Fitting a helical minibinder to a bacterial rhodanese domain

This site posed a problem of mixed chemistry. A tryptophan and other uncharged side chains lay among several glutamates and an arginine, so a binder had to cover greasy surface without stranding the charges beside it. The target was a bacterial rhodanese domain-containing protein, and the binder had 85 residues. All structures and outcomes here were computed, not measured at the bench.

Target sequence: MITETLQKLSPRSAYSYFDQRLKYEIGPMELKQRMDGKQSDFQLIDVRSRDSYKEGHIPGAKSVPYEEFNTLTWEFSEERENIVYCYSLTCQLAISAAKWLAERGYPVKMLVGGYDEWKKCGNPVDK

Starting binder: STENLTPAQKKMRKKYKKMTKAELKKVMRANQAVVMKLRSQHEAAKKDGKSQALAAALQAKIDVLQGYQLIQGEVLQAKVMARLQ

Structure prediction before any mutation:
């Protein structure tokens, strides 16, 4: 039985949540399409460690480890969408990074599934 | 954090505040290039094992530069937020 606390999870709240997800999340297929179309209104931010970036990353991505966001703030764009990604679907760093950027006025989306899902889809990678 | 700045750090923060965003980003890129070079030298000194004093001196230089990086980042973020006001 749903309690009073769970009333905050009403159908209206669920609609708003999923509507926002559709606005602020991007899947690997859509990102690939934007890259193939050579769209220039975004940049990719790899928030994993530098070592992970060196082993492989999404083409064109900037290496900005999440723990260094406060010292590498010049990497973020005020005009272009900052699409952040981390390791995998379960990596919470991408959510934390997206929140950090949004709090500071940077346009942001999150890539769903991270680097792992990007690779699993057969998409290109760089070193 | 930038709450307890030295007098030298306060002087530099005033200088950074007077810069445009473009000028400040250029300084931050240059600072980061130096930090990355020092990190590489520090790694090599630790791996070699010949001189603890060299490794400590390199770490001290990194620490000083990272302190200025935090100030630069804070000033840049304030400029970004001011544009949104």

The binder's second helix met the target around Leu72, Trp74 and Glu78, while its third ran past Thr71 and Thr73 to Arg104, Gly105 and Tyr106. Each candidate carried several binder edits and was compared with the incumbent, the best design so far.

The first candidate, Q32R+Q77N, changed two glutamines that lay against the target's Leu72 and Arg104, respectively. It was predicted to be strongly deleterious, with no reliable binding pose. A charge beside leucine or a shorter reach toward Arg104 could have been responsible.

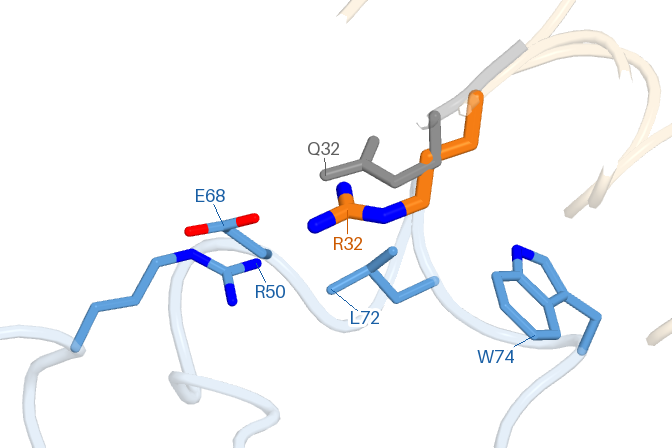
Q32R near target Arg50, Glu68, Leu72 and Trp74, with the old side chain gray, the new one orange and target residues blue. The close-ups each come from a single predicted structure, whose polar contacts are dashed; a bond that most other predictions lack is treated as absent in the text.

Q32Y+R83Y+L84A replaced that same Gln32, an arginine paired with target Glu78, and a leucine resting on target Gly105. This set was predicted to be beneficial and became the incumbent. Tyr32 spread across the target's Thr71, Leu72 and Trp74, Tyr83 lay against Glu78 and Glu79, and Ala84 still met Gly105. The binder's Lys25 gained a salt bridge to Glu78 and a hydrogen bond to the Phe76 backbone. Broader packing and these new bonds probably outweighed lost contacts with target Arg50 and Glu68.

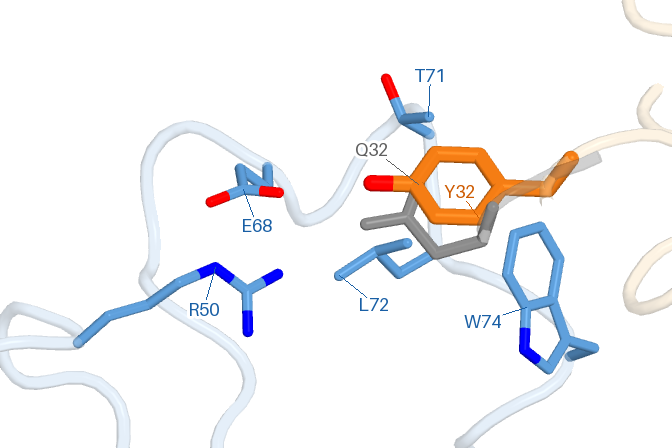
Q32Y with target Arg50, Glu68, Thr71, Leu72 and Trp74.

Y32W+Q77T altered the new Tyr32 along with Gln77, which now hydrogen-bonded to the backbone of target Arg104. The prediction was sharply deleterious, and the binder had no dependable placement. Tryptophan may have been too bulky, or threonine too short to reach the backbone.

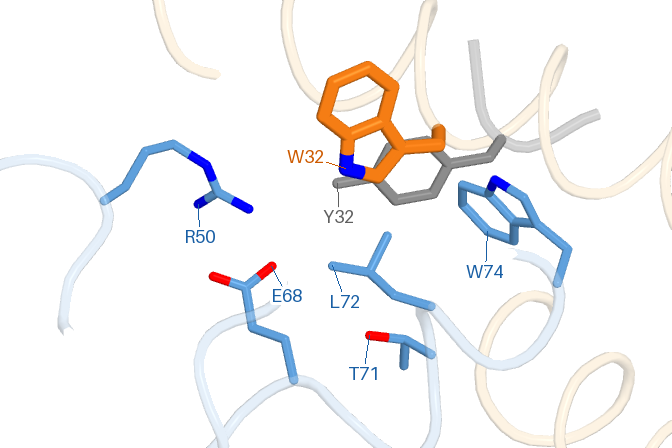
Y32W with target Arg50, Glu68, Thr71, Leu72 and Trp74.

In K21E+K25A, both original lysines formed salt bridges with target Glu78, and Lys25 also touched Trp74 and the Phe76 backbone. The pair was predicted to be severely deleterious. No convincing complex emerged, plausibly because Glu78 lost two positive partners and faced another acid.

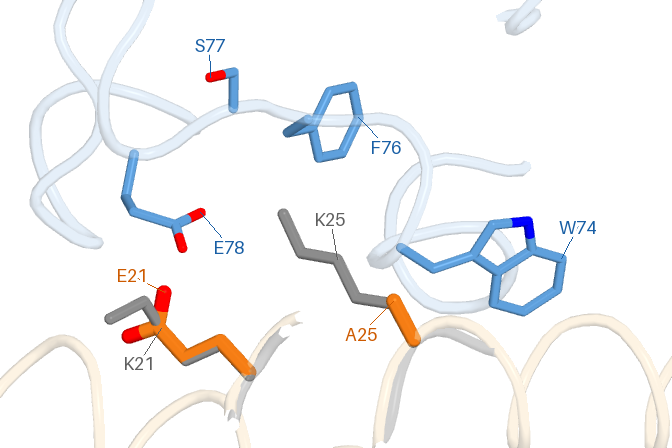
K25A and K21E overlaid on the earlier pose, with target Trp74, Phe76, Ser77 and Glu78.

K21I+R29K+Y83S exchanged Lys21 at target Glu78, Arg29 on Trp74, and Tyr83 over Glu78 and Glu79. Modelling rated it strongly deleterious and left the pose uncertain. Isoleucine could not bond to a carboxylate, while lysine and serine offered less flat surface for packing, so all three were suspects.

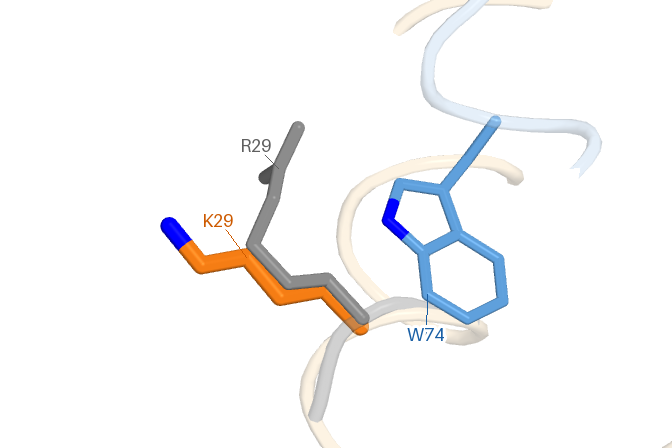
R29K overlaid on the earlier pose, beside target Trp74.

Next came K25L+Y83H+A84N, at the lysine linking target Trp74, Phe76 and Glu78, the tyrosine on the two glutamates, and the alanine on Gly105. A heavily deleterious effect was predicted, without a trustworthy pose. Leucine could preserve the lysine's greasy contact but neither polar bond, which may have contributed.

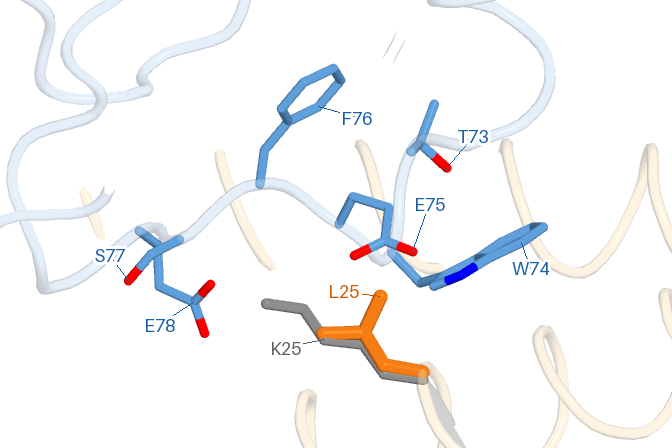
K25L overlaid on the earlier pose, with target residues Thr73 through Glu78.

K21E+Q77R+Y83W changed Lys21 and Tyr83, both touching target Glu78, and Gln77 at Arg104. It was predicted to be highly deleterious, and its docking was unresolved. Like charges probably played a part, since the edits set glutamate near glutamate and arginine near arginine.

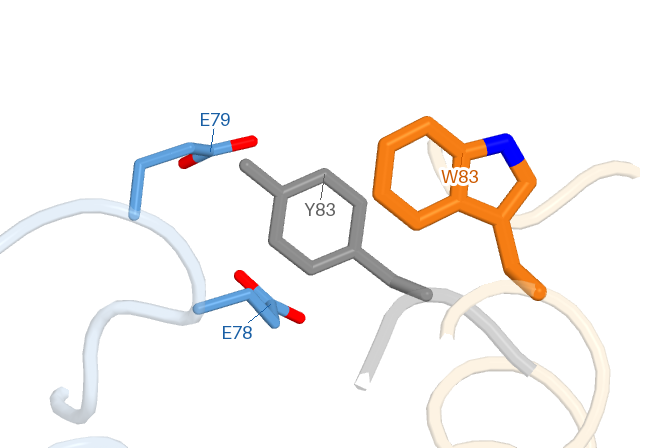
Y83W beside target Glu78 and Glu79.

K21R+D48H+A53E combined the lysine bridged to target Glu78 with two binder positions lacking steady target contacts. The result was predicted to be beneficial, and all three edits were carried forward. Arg21 formed salt bridges with both Glu78 and Glu79, as its broad guanidinium group allowed. That was the likeliest explanation, although His48 and Glu53, still without steady contacts, could have acted indirectly.

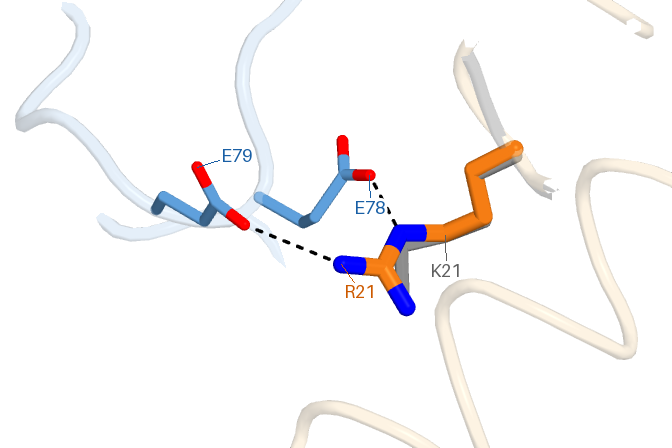
K21R beside target Glu78 and Glu79.

K25I+Y32A+L76I replaced Lys25 and Tyr32, which both touched target Trp74, and Leu76, which rested on Thr73. This candidate was predicted to be strongly deleterious and found no credible pose. Removing the ring and the lysine's polar bonds together presumably left too little to hold the second helix.

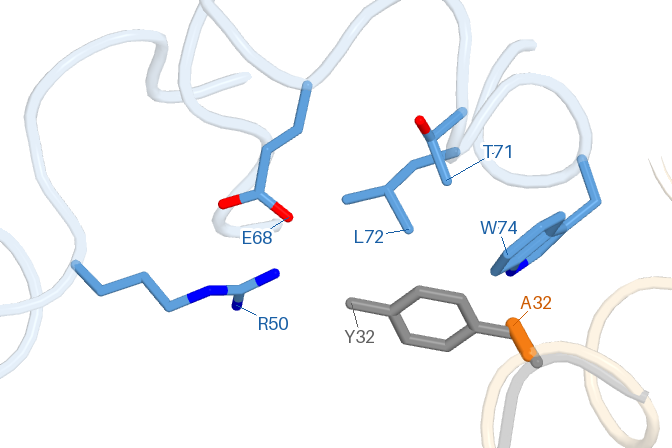
Y32A overlaid on the earlier pose, with target Arg50, Glu68, Thr71, Leu72 and Trp74.

R21V+Q77R+A84R changed the arginine bridging target Glu78 and Glu79, the glutamine bonded to Arg104, and the alanine on Gly105. The combination was predicted to be deleterious. Val21 only grazed Glu78, and Arg77 lost the backbone hydrogen bond while bringing its charge close to Arg104. Arg84 still met Gly105, as Val80 now did too. Lost polar bonds and added repulsion offered a reasonable explanation.

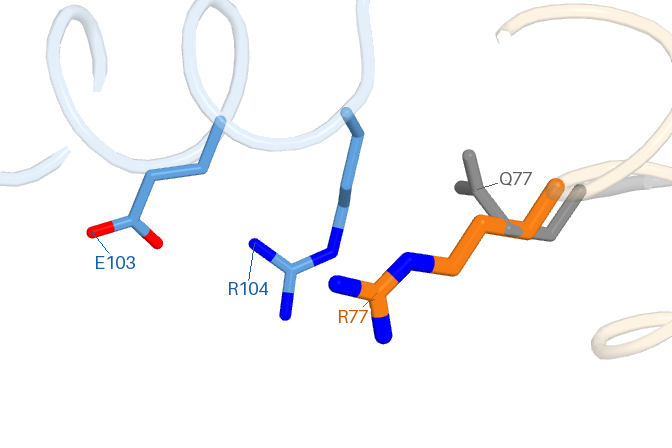
Q77R beside target Glu103 and Arg104.

V80I+A84L enlarged the binder residues lying against target Tyr106 and Gly105. The predicted effect was strongly deleterious. Ile80 touched both Glu78 and Tyr106, Leu84 stayed on Gly105, and Tyr32 gained a hydrogen bond to Glu68, but the binder's Met81 left Arg104. Extra bulk may have displaced the helix end, though the contacts did not explain so large a setback.

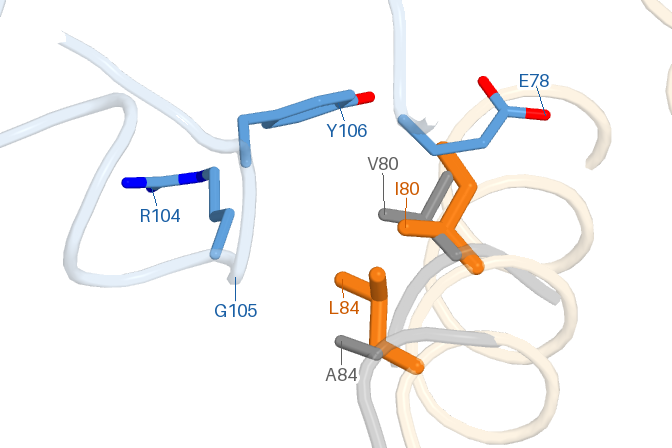
V80I and A84L with target Glu78, Arg104, Gly105 and Tyr106.

R29N+A84G shortened the arginine on target Trp74 and the alanine on Gly105. It was predicted to be severely deleterious, with no settled arrangement of the chains. Asparagine probably covered less of the indole ring, and glycine both removed a methyl group and tended to loosen helices.

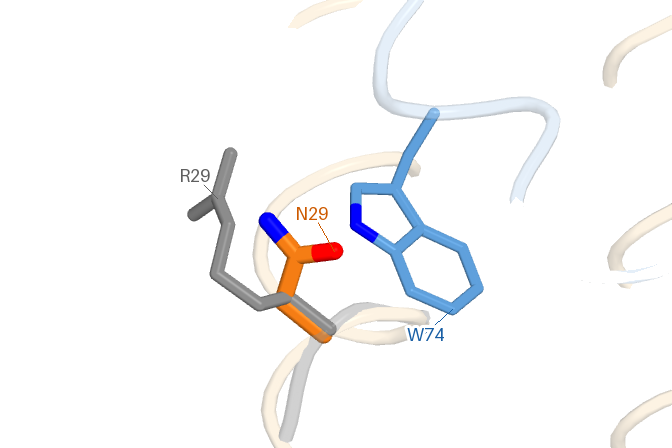
R29N overlaid on the earlier pose, beside target Trp74.

R21S+L76Q exchanged the arginine paired with target Glu78 and Glu79 and the leucine on Thr73. Predicted to be beneficial, it became the incumbent. Ser21 hydrogen-bonded to Glu78, while Gln76 kept the packing on Thr73 and bonded to both its side chain and backbone. The binder's Arg29 gained a salt bridge to Glu75, and Val80 reached Gly105. These gains apparently outweighed the lost bridges, suggesting that position 21 could donate a hydrogen bond without carrying a charge.

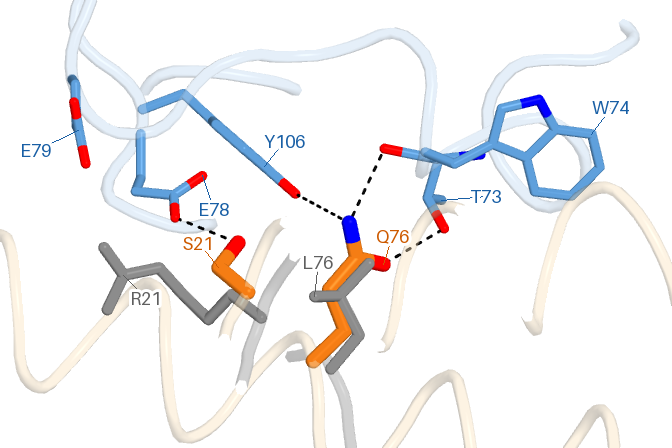
L76Q and R21S with target Thr73, Trp74, Glu78, Glu79 and Tyr106.

Q76L+V80L+Y83K altered the glutamine bonded to target Thr73, the valine among Glu78, Gly105 and Tyr106, and the tyrosine on Glu78 and Glu79. The computed outcome was sharply deleterious, with no reliable pose. Leu76 had been tolerated earlier, so losing its replacement's bonds was probably only part of the cost, alongside crowding at 80 or removal of the ring at 83.

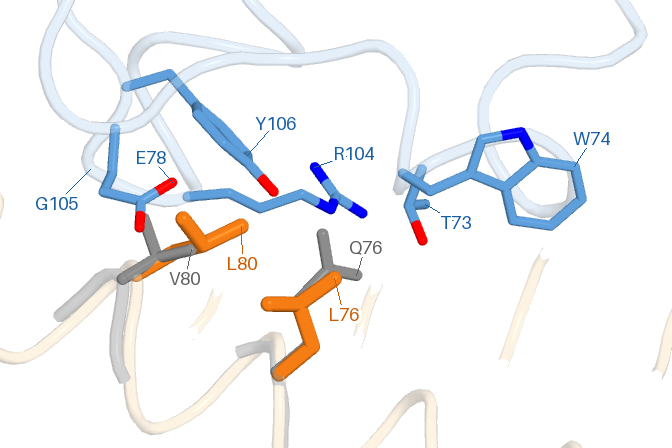
V80L and Q76L overlaid on the earlier pose, with target Thr73, Trp74, Glu78, Arg104, Gly105 and Tyr106.

K25R+Q77E+Y83N changed Lys25 at target Trp74, Phe76 and Glu78, Gln77 at Arg104, and Tyr83 at the glutamate pair. It was predicted to be highly deleterious, and the binder's position became doubtful. The charges looked complementary, but glutamate could not donate a hydrogen bond to a backbone carbonyl, and arginine may have fitted poorly in the lysine's place.

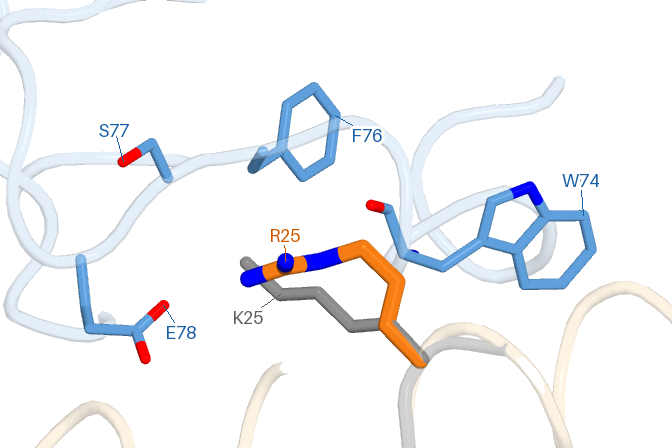
K25R overlaid on the earlier pose, with target Trp74, Phe76, Ser77 and Glu78.

K25M+R29F+Y83F replaced two residues that lay on target Trp74 while bridging to Glu78 and Glu75, plus the tyrosine beside Glu79. A strongly deleterious result was predicted, without a well-defined complex. All three edits removed polar groups, likely leaving the target's acids short of partners.

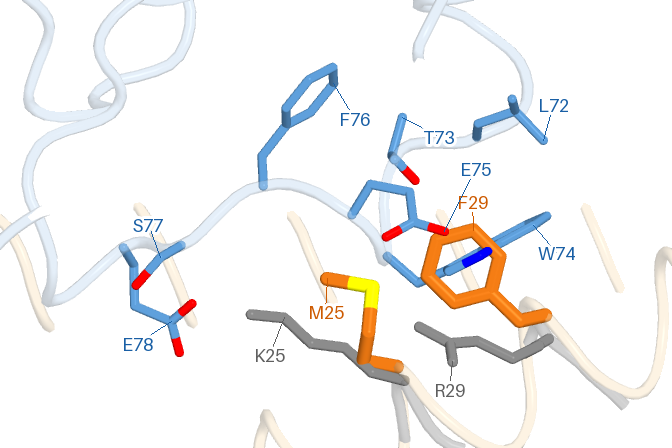
K25M and R29F overlaid on the earlier pose, with target residues Leu72 through Glu78.

Y32M+Y83N+A84V changed the tyrosine spanning target Thr71, Leu72 and Trp74, the tyrosine on Glu78 and Glu79, and the alanine on Gly105. This set was predicted to be heavily deleterious and gave no dependable pose. Losing both rings probably reduced packing at two separate parts of the interface.

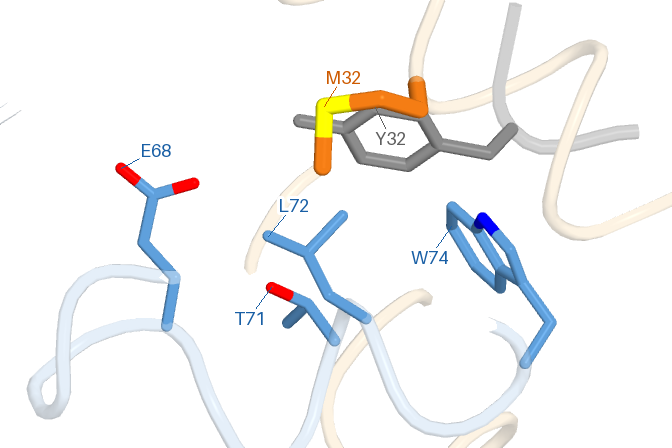
Y32M with target Glu68, Thr71, Leu72 and Trp74.

K25Y+Y32W put larger aromatic side chains in place of Lys25 and Tyr32, both of which touched target Trp74. The pair was predicted to be severely deleterious, again with an uncertain pose. Crowding around the tryptophan or loss of the lysine's bridge to Glu78 could account for it.

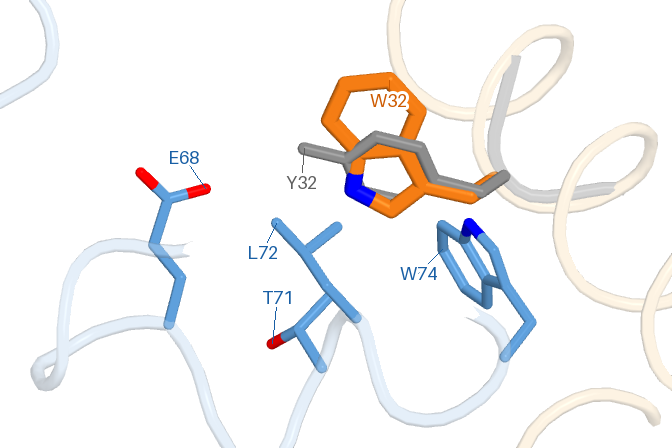
Y32W overlaid on the earlier pose, with target Glu68, Thr71, Leu72 and Trp74.

The best design overall was therefore the R21S+L76Q candidate, which differed from the start by K21S+Q32Y+D48H+A53E+L76Q+R83Y+L84A. Its interface was modelled with confidence, and it was predicted to be a large improvement.

Final binder: STENLTPAQKKMRKKYKKMTSAELKKVMRANYAVVMKLRSQHEAAKKHGKSQELAAALQAKIDVLQGYQLIQGEVQQAKVMAYAQ

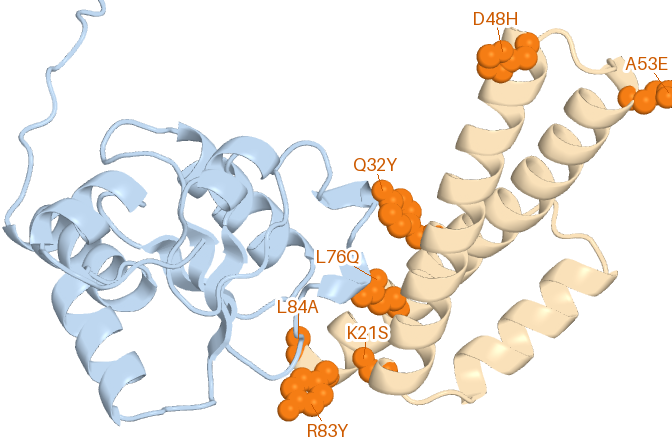
The whole final complex, with the target pale blue, the binder pale orange and side chains that differ from the start as orange spheres.

Because no edit was tested alone, the preferences remained inferences. On the second helix, the predictions favored surrounding target Trp74 with the binder's Lys25, Met28, Arg29 and Tyr32. Lys25 and Arg29 combined long packing surfaces with charges for Glu78 and Glu75, and every candidate that replaced either fared far worse. Position 21 suited a hydrogen-bond donor for Glu78, whether serine, arginine or lysine.

On the third helix, the predictions favored glutamines at 76 and 77 to bond with target Thr73 and the Arg104 backbone, Met81 against Arg104, and Tyr83 across Glu78 and Glu79. Compact Val80 and Ala84 suited the surface at Gly105 and Tyr106. The changes they disfavored included acidic or greasy residues at 21, arginine facing Arg104, added bulk at 80 and 84, and replacing either tyrosine, even with another aromatic residue.